Reshaping a minibinder against a Cannabaceae pectinesterase

The binder covered a largely hydrophobic surface of a pectinesterase from Cannabaceae, made up of an exposed β-strand edge and an adjoining loop rich in aromatic residues. All structures and binding outcomes described here came from computation, and none was checked by experiment.

Target sequence, possibly one domain of the enzyme: MAASSVVIRVAQDGSGDFRTVQDAIDSVPLCNTRRTVIRLSPGIYRQPVYVPKTKNLITLAGLNPEDTVLTWNNTATRIEHHQASRVIGTGTFGCGSTIVEGEDFIAENITFENSSPEGSGQAVAIRVTADRCAFYNCRFLGWQVCPLFLGCKSFAGWIL

Starting binder sequence: GKRYDLLLYKMTYNEDDDTLTLDLKINGVPATIIYDEDGNQIEVITDDEEIKKEAEENPFFKFPKR

A model of the two together, with the target as the first chain:
Amino acid sequence: MAASSVVIRVAQDGSGDFRTVQDAIDSVPLCNTRRTVIRLSPGIYRQPVYVPKTKNLITLAGLNPEDTVLTWNNTATRIEHHQASRVIGTGTFGCGSTIVEGEDFIAENITFENSSPEGSGQAVAIRVTADRCAFYNCRFLGWQVCPLFLGCKSFAGWIL
Amino acid sequence: GKRYDLLLYKMTYNEDDDTLTLDLKINGVPATIIYDEDGNQIEVITDDEEIKKEAEENPFFKFPKR
């Protein structure tokens, strides 16, 4: 079942299906088999984002990276998430502002930021540990370069 | 640490030799980084020697071994 796709709209002003990116991700069925495009209205989304391994084929699509920003400020020593450490990990592995474990993930026209200031230690903008992920016209911002890549054959292991 | 602003235009996988090419800007400087199937950098193409050194030496631009 790969011929059709689902579109979910996120708008912070309430004009879409959800106000937050995570609520849109949470609405995707477990063991998803349909390309699900989550379209983000321009805005600065100040929350951690987690795409679990049970939710494949998610596309996050912004308008452009200049005005569509996913940002959070976790560090390896201070992690705030809705998910428990046993789910997302600890340290550098668990501190990503965005964490992607679902396969066939695509992101377009989005900035991924870790806004932790200089001197905060390890602080990752995005951790991707899933196969067959792709990024188009995406910006990655942060002070600390994380050496941890947990990749796959198709270069899904980008971490900033 | 160093501030990073990376703009990744696209990733291209070449099936003939199993290489991955990243077309990006690193802090506003155009660069191309080519990796083999094991994640080793084959080549870093850029006109900026400081950015070239950074891409070659900084672990962020290196994939872990499979």

The binder's first strand paired with the target from Asn137 to Gly142. Substitutions always refer to the 66-residue binder, and residues numbered above 100 belong to the target. Each mutant was built on and compared with the incumbent, the best design up to that point.

1. Tyr4Asp/Tyr13Arg changed both ends of the first strand. Tyr4 made a backbone hydrogen bond with Gly142, while Tyr13 had no steady target contact. Predicted affinity rose, and the mutant became the incumbent. Asp4 kept the bond, which needs no aromatic ring, Arg13 reached Phe155, and binder Phe60 gained Leu148. The added packing may explain the gain.

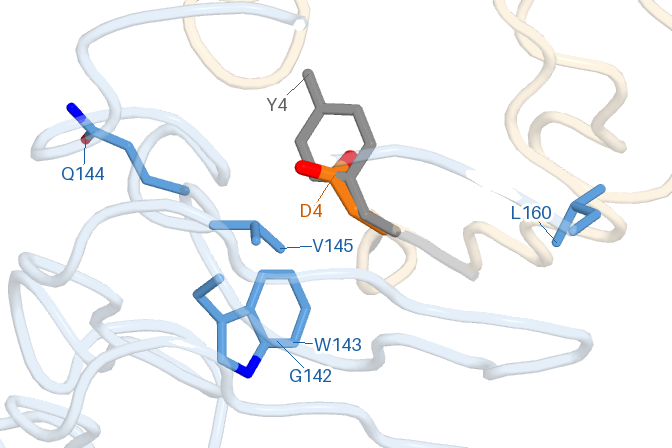
Tyr4Asp near Gly142, Trp143 and Gln144, with the old side chain gray, the new one orange and target residues blue. Throughout, dashed lines are the polar contacts of just the one model drawn; some don't hold up in repeat predictions, and the text doesn't count them.

2. Arg3Ile/Leu7Glu replaced a loop arginine that formed a salt bridge with Glu113, hydrogen-bonded to the Asn114 backbone and lay against Leu141, Gly142 and Trp143. Leu7, in the first strand, rested on Arg139. Predicted binding was sharply reduced, and no reliable complex emerged. Isoleucine cannot supply arginine's polar bonds, and any attraction between Glu7 and Arg139 apparently failed to compensate.

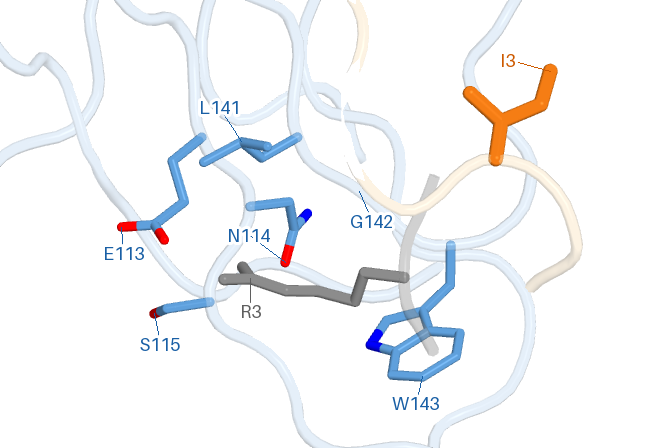
Arg3Ile overlaid on the incumbent's pose, near Glu113, Asn114 and Trp143.

3. Asp4Asn/Leu6Gly altered two residues whose backbones bonded to Gly142 and Phe140, respectively; Leu6 also leaned on the Phe140 ring. The mutant was far inferior by the score and could not be placed with confidence. Glycine's flexibility may have loosened the pairing strand, although the lost charge at position 4 could also have mattered.

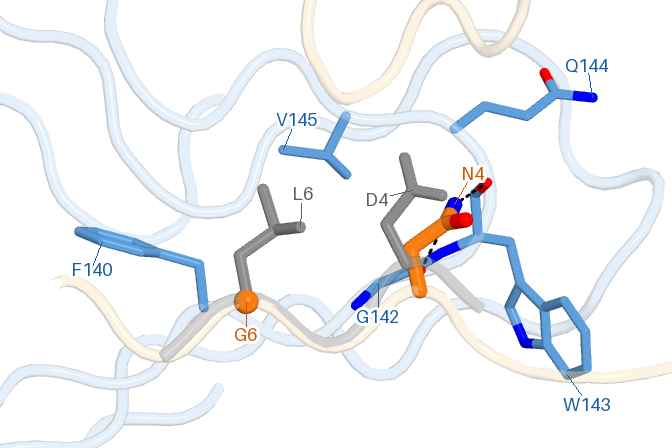
Asp4Asn/Leu6Gly near Phe140, Gly142 and Trp143.

4. Lys10Pro/Arg13Pro changed first-strand residues that touched Tyr136 and Phe155, respectively. Predicted affinity fell steeply, leaving the binding mode uncertain. Proline lacks an amide hydrogen and restricts the backbone, so two of them probably distorted the strand.

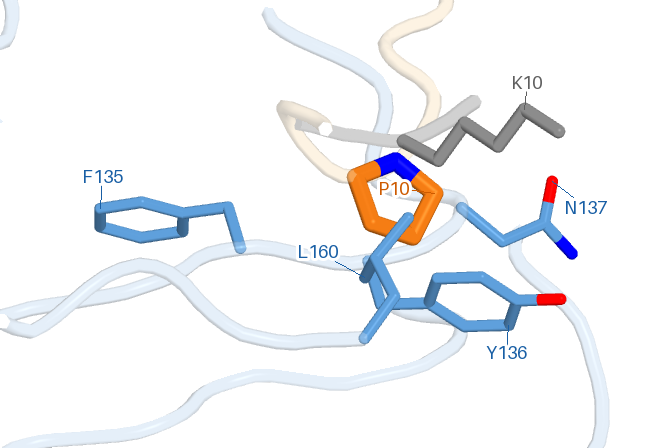
Lys10Pro overlaid on the incumbent's pose, beside Phe135, Tyr136 and Asn137.

5. Gly1Tyr/Arg3Val/Asp38Phe involved three loop positions. The Gly1 backbone bonded to Glu118, Arg3 paired with Glu113, and Asp38 had no lasting contact. The combination was predicted to impair binding severely and gave no dependable pose. Loss of the arginine's polar bonds was again a plausible cause.

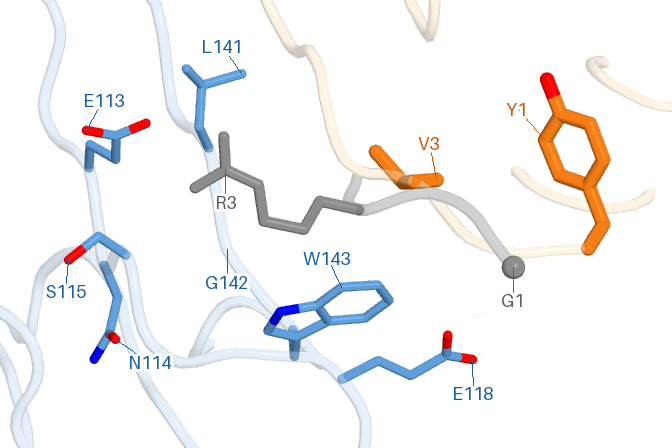
Gly1Tyr/Arg3Val overlaid on the incumbent's pose, near Glu113, Glu118 and Trp143.

6. Arg3Leu/Leu6Gln/Leu7Ser replaced the partner of Glu113 and the leucines lying on Phe140 and Arg139. Predicted binding dropped greatly, with no credible docking. Leucine cannot form a salt bridge and serine offers little packing surface, so several losses may have added up.

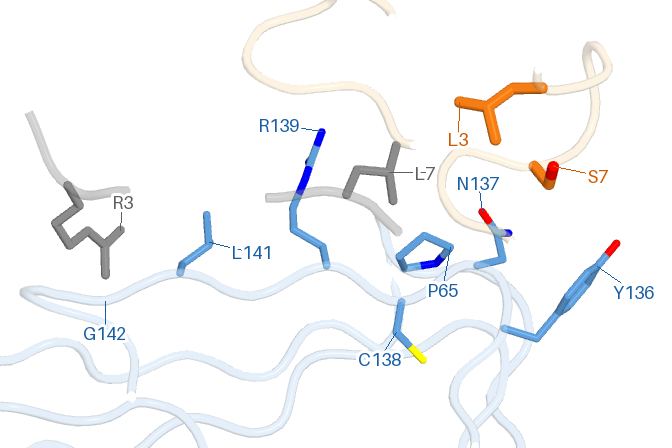
Arg3Leu/Leu7Ser overlaid on the incumbent's pose, near Arg139, Leu141 and Gly142.

7. In Leu7Glu/Leu8Ala/Pro64Lys, the old residues touched Arg139, Phe140 and the Phe149–Leu150 loop segment, respectively. Leu8 also made backbone bonds with Asn137 and Cys138. By the score this mutant was much inferior, and its placement was unresolved. Arg3 was intact, suggesting that it could not hold the complex once this much nonpolar contact was removed.

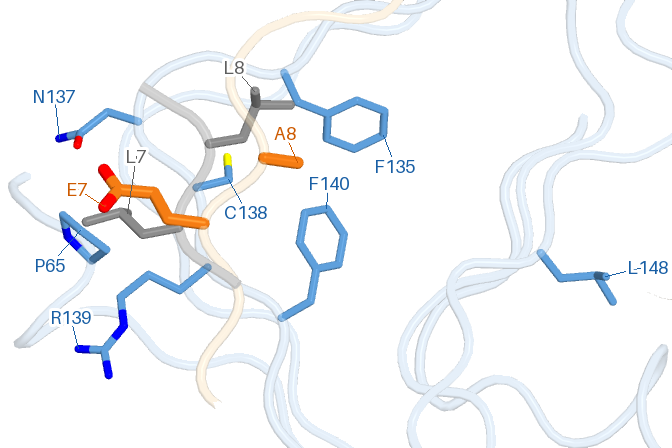
Leu7Glu/Leu8Ala near Phe135, Arg139 and Phe140.

8. Leu6Met/Lys10Tyr changed the strand residues resting on Phe140 and Tyr136. Predicted affinity fell a long way, and no trustworthy pose was found. Methionine is a mild replacement for leucine, so the bulky tyrosine may have fitted poorly, but the earlier contacts did not settle the cause.

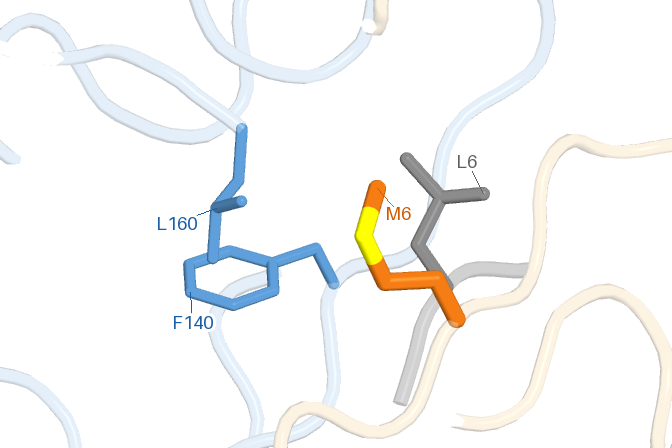
Leu6Met beside Phe140.

9. Lys10Ser/Glu37Asp shortened the residue on Tyr136 and a loop residue with no steady target contact. Predicted binding improved, and both substitutions were carried forward. Ser10 only grazed Phe135 and Tyr136, and Asp37 formed no stable contact. The contacts did not explain the gain, though the lysine's packing was evidently dispensable.

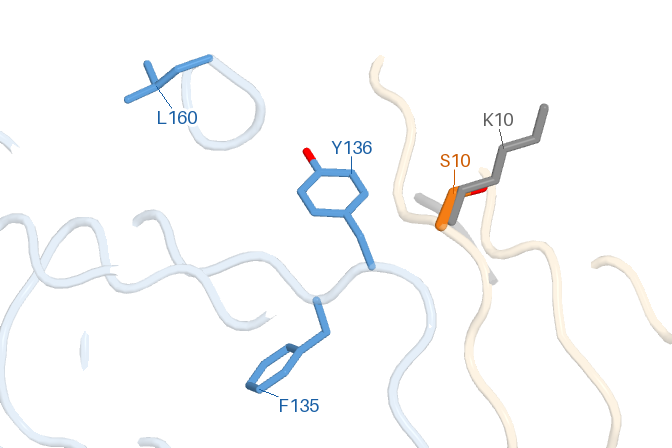
Lys10Ser beside Phe135 and Tyr136.

10. Thr12Ile/Phe60Leu altered a strand residue with no regular target partner and a loop phenylalanine lying across Cys146, Pro147 and Leu148. The pair was predicted to impair binding heavily, and the binder had no convincing position. Leucine may have been too small to replace the flat ring, although an effect of Ile12 could not be excluded.

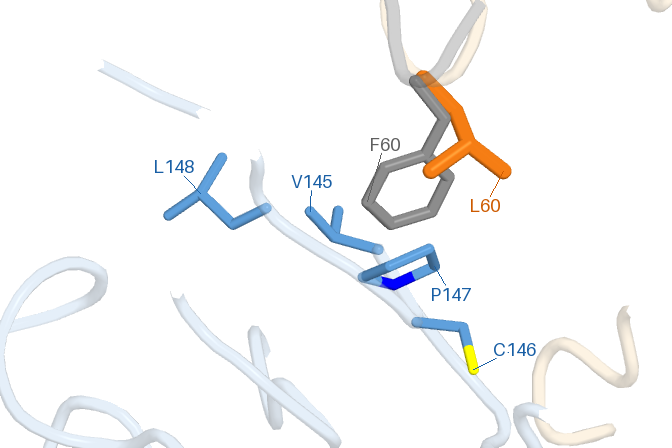
Phe60Leu overlaid on the incumbent's pose, near Cys146, Pro147 and Leu148.

11. Leu6Asn/Tyr9Lys/Arg13Met fell entirely within the first strand. Leu6 bonded to the Phe140 backbone and touched Phe140 and Pro147, Tyr9 bonded to the Asn137 backbone, and Arg13 now only brushed Phe155 to Gly157. The mutant was superior by the score and became the incumbent. Both backbone bonds survived, although Asn6 gave up leucine's packing. Met13 settled on Phe155 and Trp158, while binder Leu7, Leu8 and Met11 gained Asn137, Phe135 and Phe149, respectively. Closer packing along the strand probably outweighed the loss at position 6.

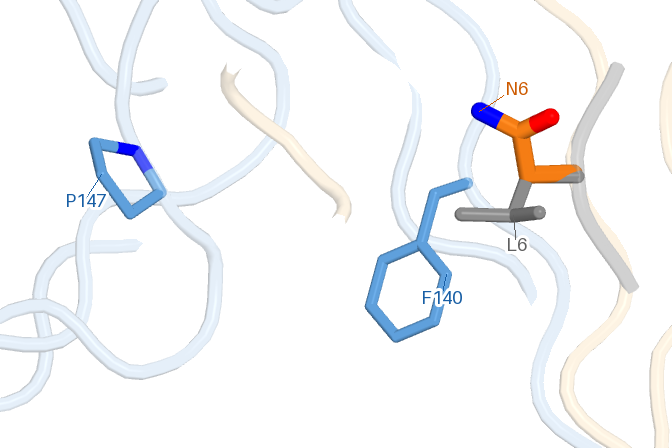
Leu6Asn beside Phe140 and Pro147.

12. Met13Arg/Lys25Leu/Pro64Ala restored arginine at the position touching Phe155 and Trp158, changed a second-strand lysine with no steady contact, and replaced the loop proline on Leu150. Predicted affinity rose, making this the new incumbent. Arg13 lay on Ala156 and Gly157, and Leu25 found no partner. Ala64 retained Leu150 and added backbone bonds with Phe149 and Gly151. Unlike proline, alanine can donate a backbone hydrogen bond, a likely contribution to the gain.

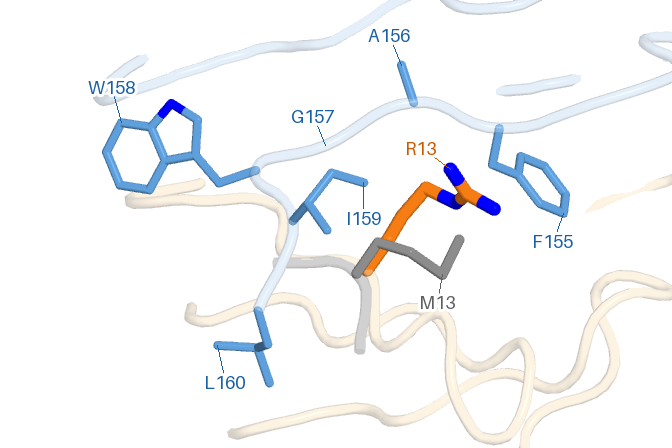
Met13Arg near Phe155, Ala156, Gly157 and Trp158.

13. Arg3Lys/Gly39Leu/Pro59Ala changed three loop residues. Arg3 bonded to Glu113 and Asn114, Gly39 skimmed Phe155, and Pro59 rested on Val145 and Cys146. Predicted binding was greatly reduced. Lys3 kept the salt bridge but lost the Asn114 bond, and Ala59 lost proline's contacts. Binder Phe60 left Phe140 and Gln144, and Met11 left Phe149. New packing by Leu39 and Met11 on Phe155, and by binder Phe61 on Phe140 and Pro147, apparently did not compensate. Positive charge alone may not have sufficed at position 3.

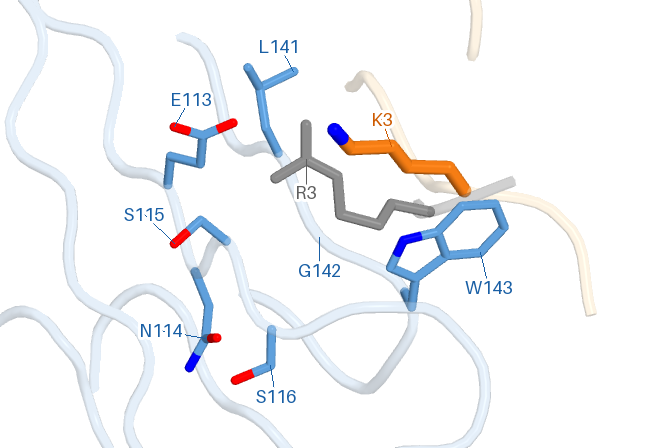
Arg3Lys near Glu113, Asn114 and Trp143.

14. Glu15Met/Asp37Ser/Asp38Tyr removed three acidic loop side chains. Glu15 had no steady contact, and the aspartates made only glancing contact with Phe155. The mutant proved far inferior by the score. None of the new residues engaged the target, and the binder shifted. Its Asp5 gained packing on Arg139, but Met11 lost Phe149 and Pro59 lost Val145 and Cys146. The effect seemed indirect, perhaps through altered loop shape or charge.

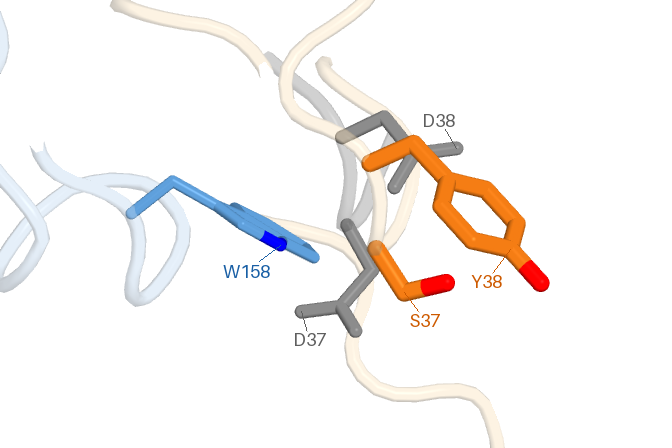
Asp37Ser/Asp38Tyr, with target Trp158.

15. Leu8Ala/Lys9Met changed the middle of the pairing strand. Leu8 touched Phe135 and Phe140 and bonded to the backbones of Asn137 and Cys138; Lys9 bonded to the Asn137 backbone. Predicted affinity plunged, and no reliable complex formed in the model. Position 9 had accommodated both tyrosine and lysine, so the likelier cause was alanine's inability to fill the space by the two rings.

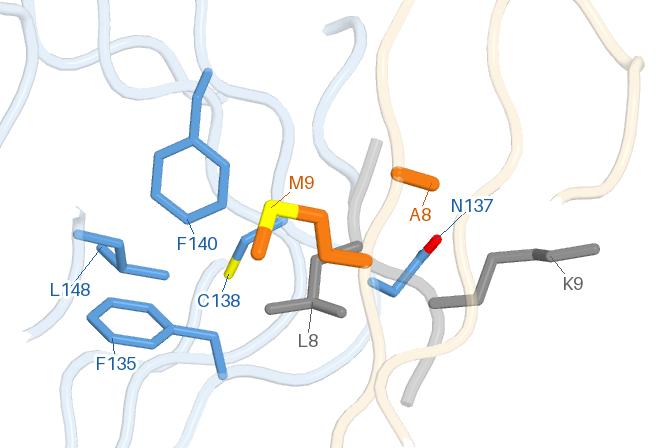
Leu8Ala/Lys9Met overlaid on the incumbent's pose, near Phe135, Asn137 and Phe140.

16. Arg3Glu/Leu7Gln/Arg66Phe replaced the partner of Glu113, the leucine spanning Asn137 to Arg139, and the terminal arginine, which touched Gly151 and bonded to the Cys152 backbone. These changes were predicted to impair binding drastically, and the pose was indeterminate. Glu3 would have faced a like charge at Glu113, possibly compounding the loss of Leu7.

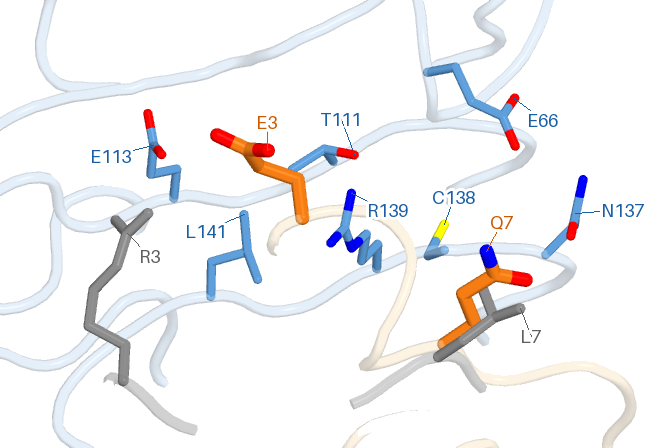
Arg3Glu/Leu7Gln overlaid on the incumbent's pose, near Glu113, Asn137 and Arg139.

17. Leu7Lys/Met11Phe/Asn14Tyr altered three first-strand residues. Leu7 covered Asn137 to Arg139, Met11 nestled against Ala134, Phe135 and Phe149, and Asn14 had no persistent contact. Predicted binding was much reduced, with no secure placement. Lys7 may have been repelled by Arg139, and a rigid ring may not have fitted where flexible methionine did.

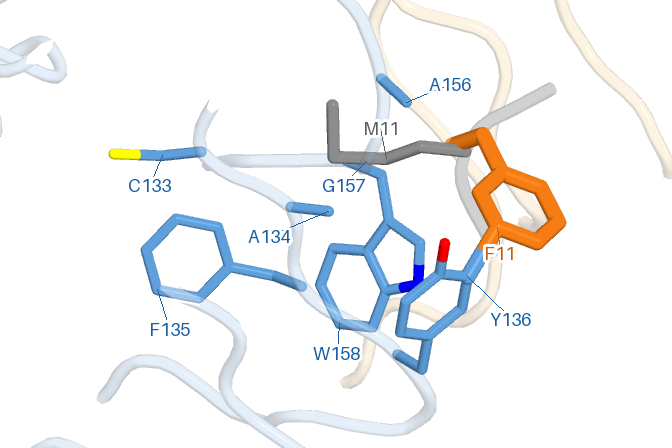
Met11Phe near Ala134, Phe135 and Trp158.

Mutant 12 was the best design overall, far superior to the start by the score and with a confidently predicted interface. It carried Tyr4Asp/Leu6Asn/Tyr9Lys/Lys10Ser/Tyr13Arg/Lys25Leu/Glu37Asp/Pro64Ala.

Final binder sequence: GKRDDNLLKSMTRNEDDDTLTLDLLINGVPATIIYDDDGNQIEVITDDEEIKKEAEENPFFKFAKR

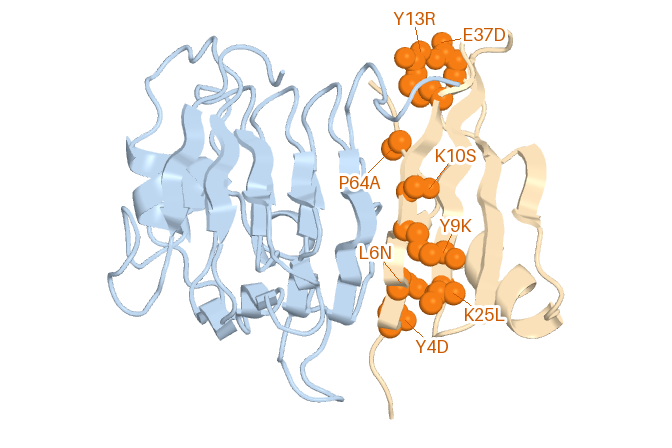
The final complex, with the target pale blue, the binder pale orange and side chains that differ from the start as orange spheres.

Because every mutant combined substitutions, the preferences at single positions remained inferences. The predictions favored a binder strand paired with Asn137 to Gly142 through the backbones of positions 4, 6, 8 and 9, where positions 4, 6 and 9 could carry polar side chains. They favored arginine at position 3 to reach both Glu113 and Asn114, leucine at 7 against Arg139, leucine at 8 against Phe135 and Phe140, a small residue at 10 and flexible methionine at 11. Along the target's loop, they favored binder Pro59, Phe60 and Phe63 for nonpolar packing, and alanine at 64 with its backbone free to hydrogen-bond. They disfavored combinations that replaced Arg3, made position 7 polar or charged, shrank Leu8 or Phe60, put proline or glycine in the pairing strand, or stripped the acidic residues from positions 15, 37 and 38.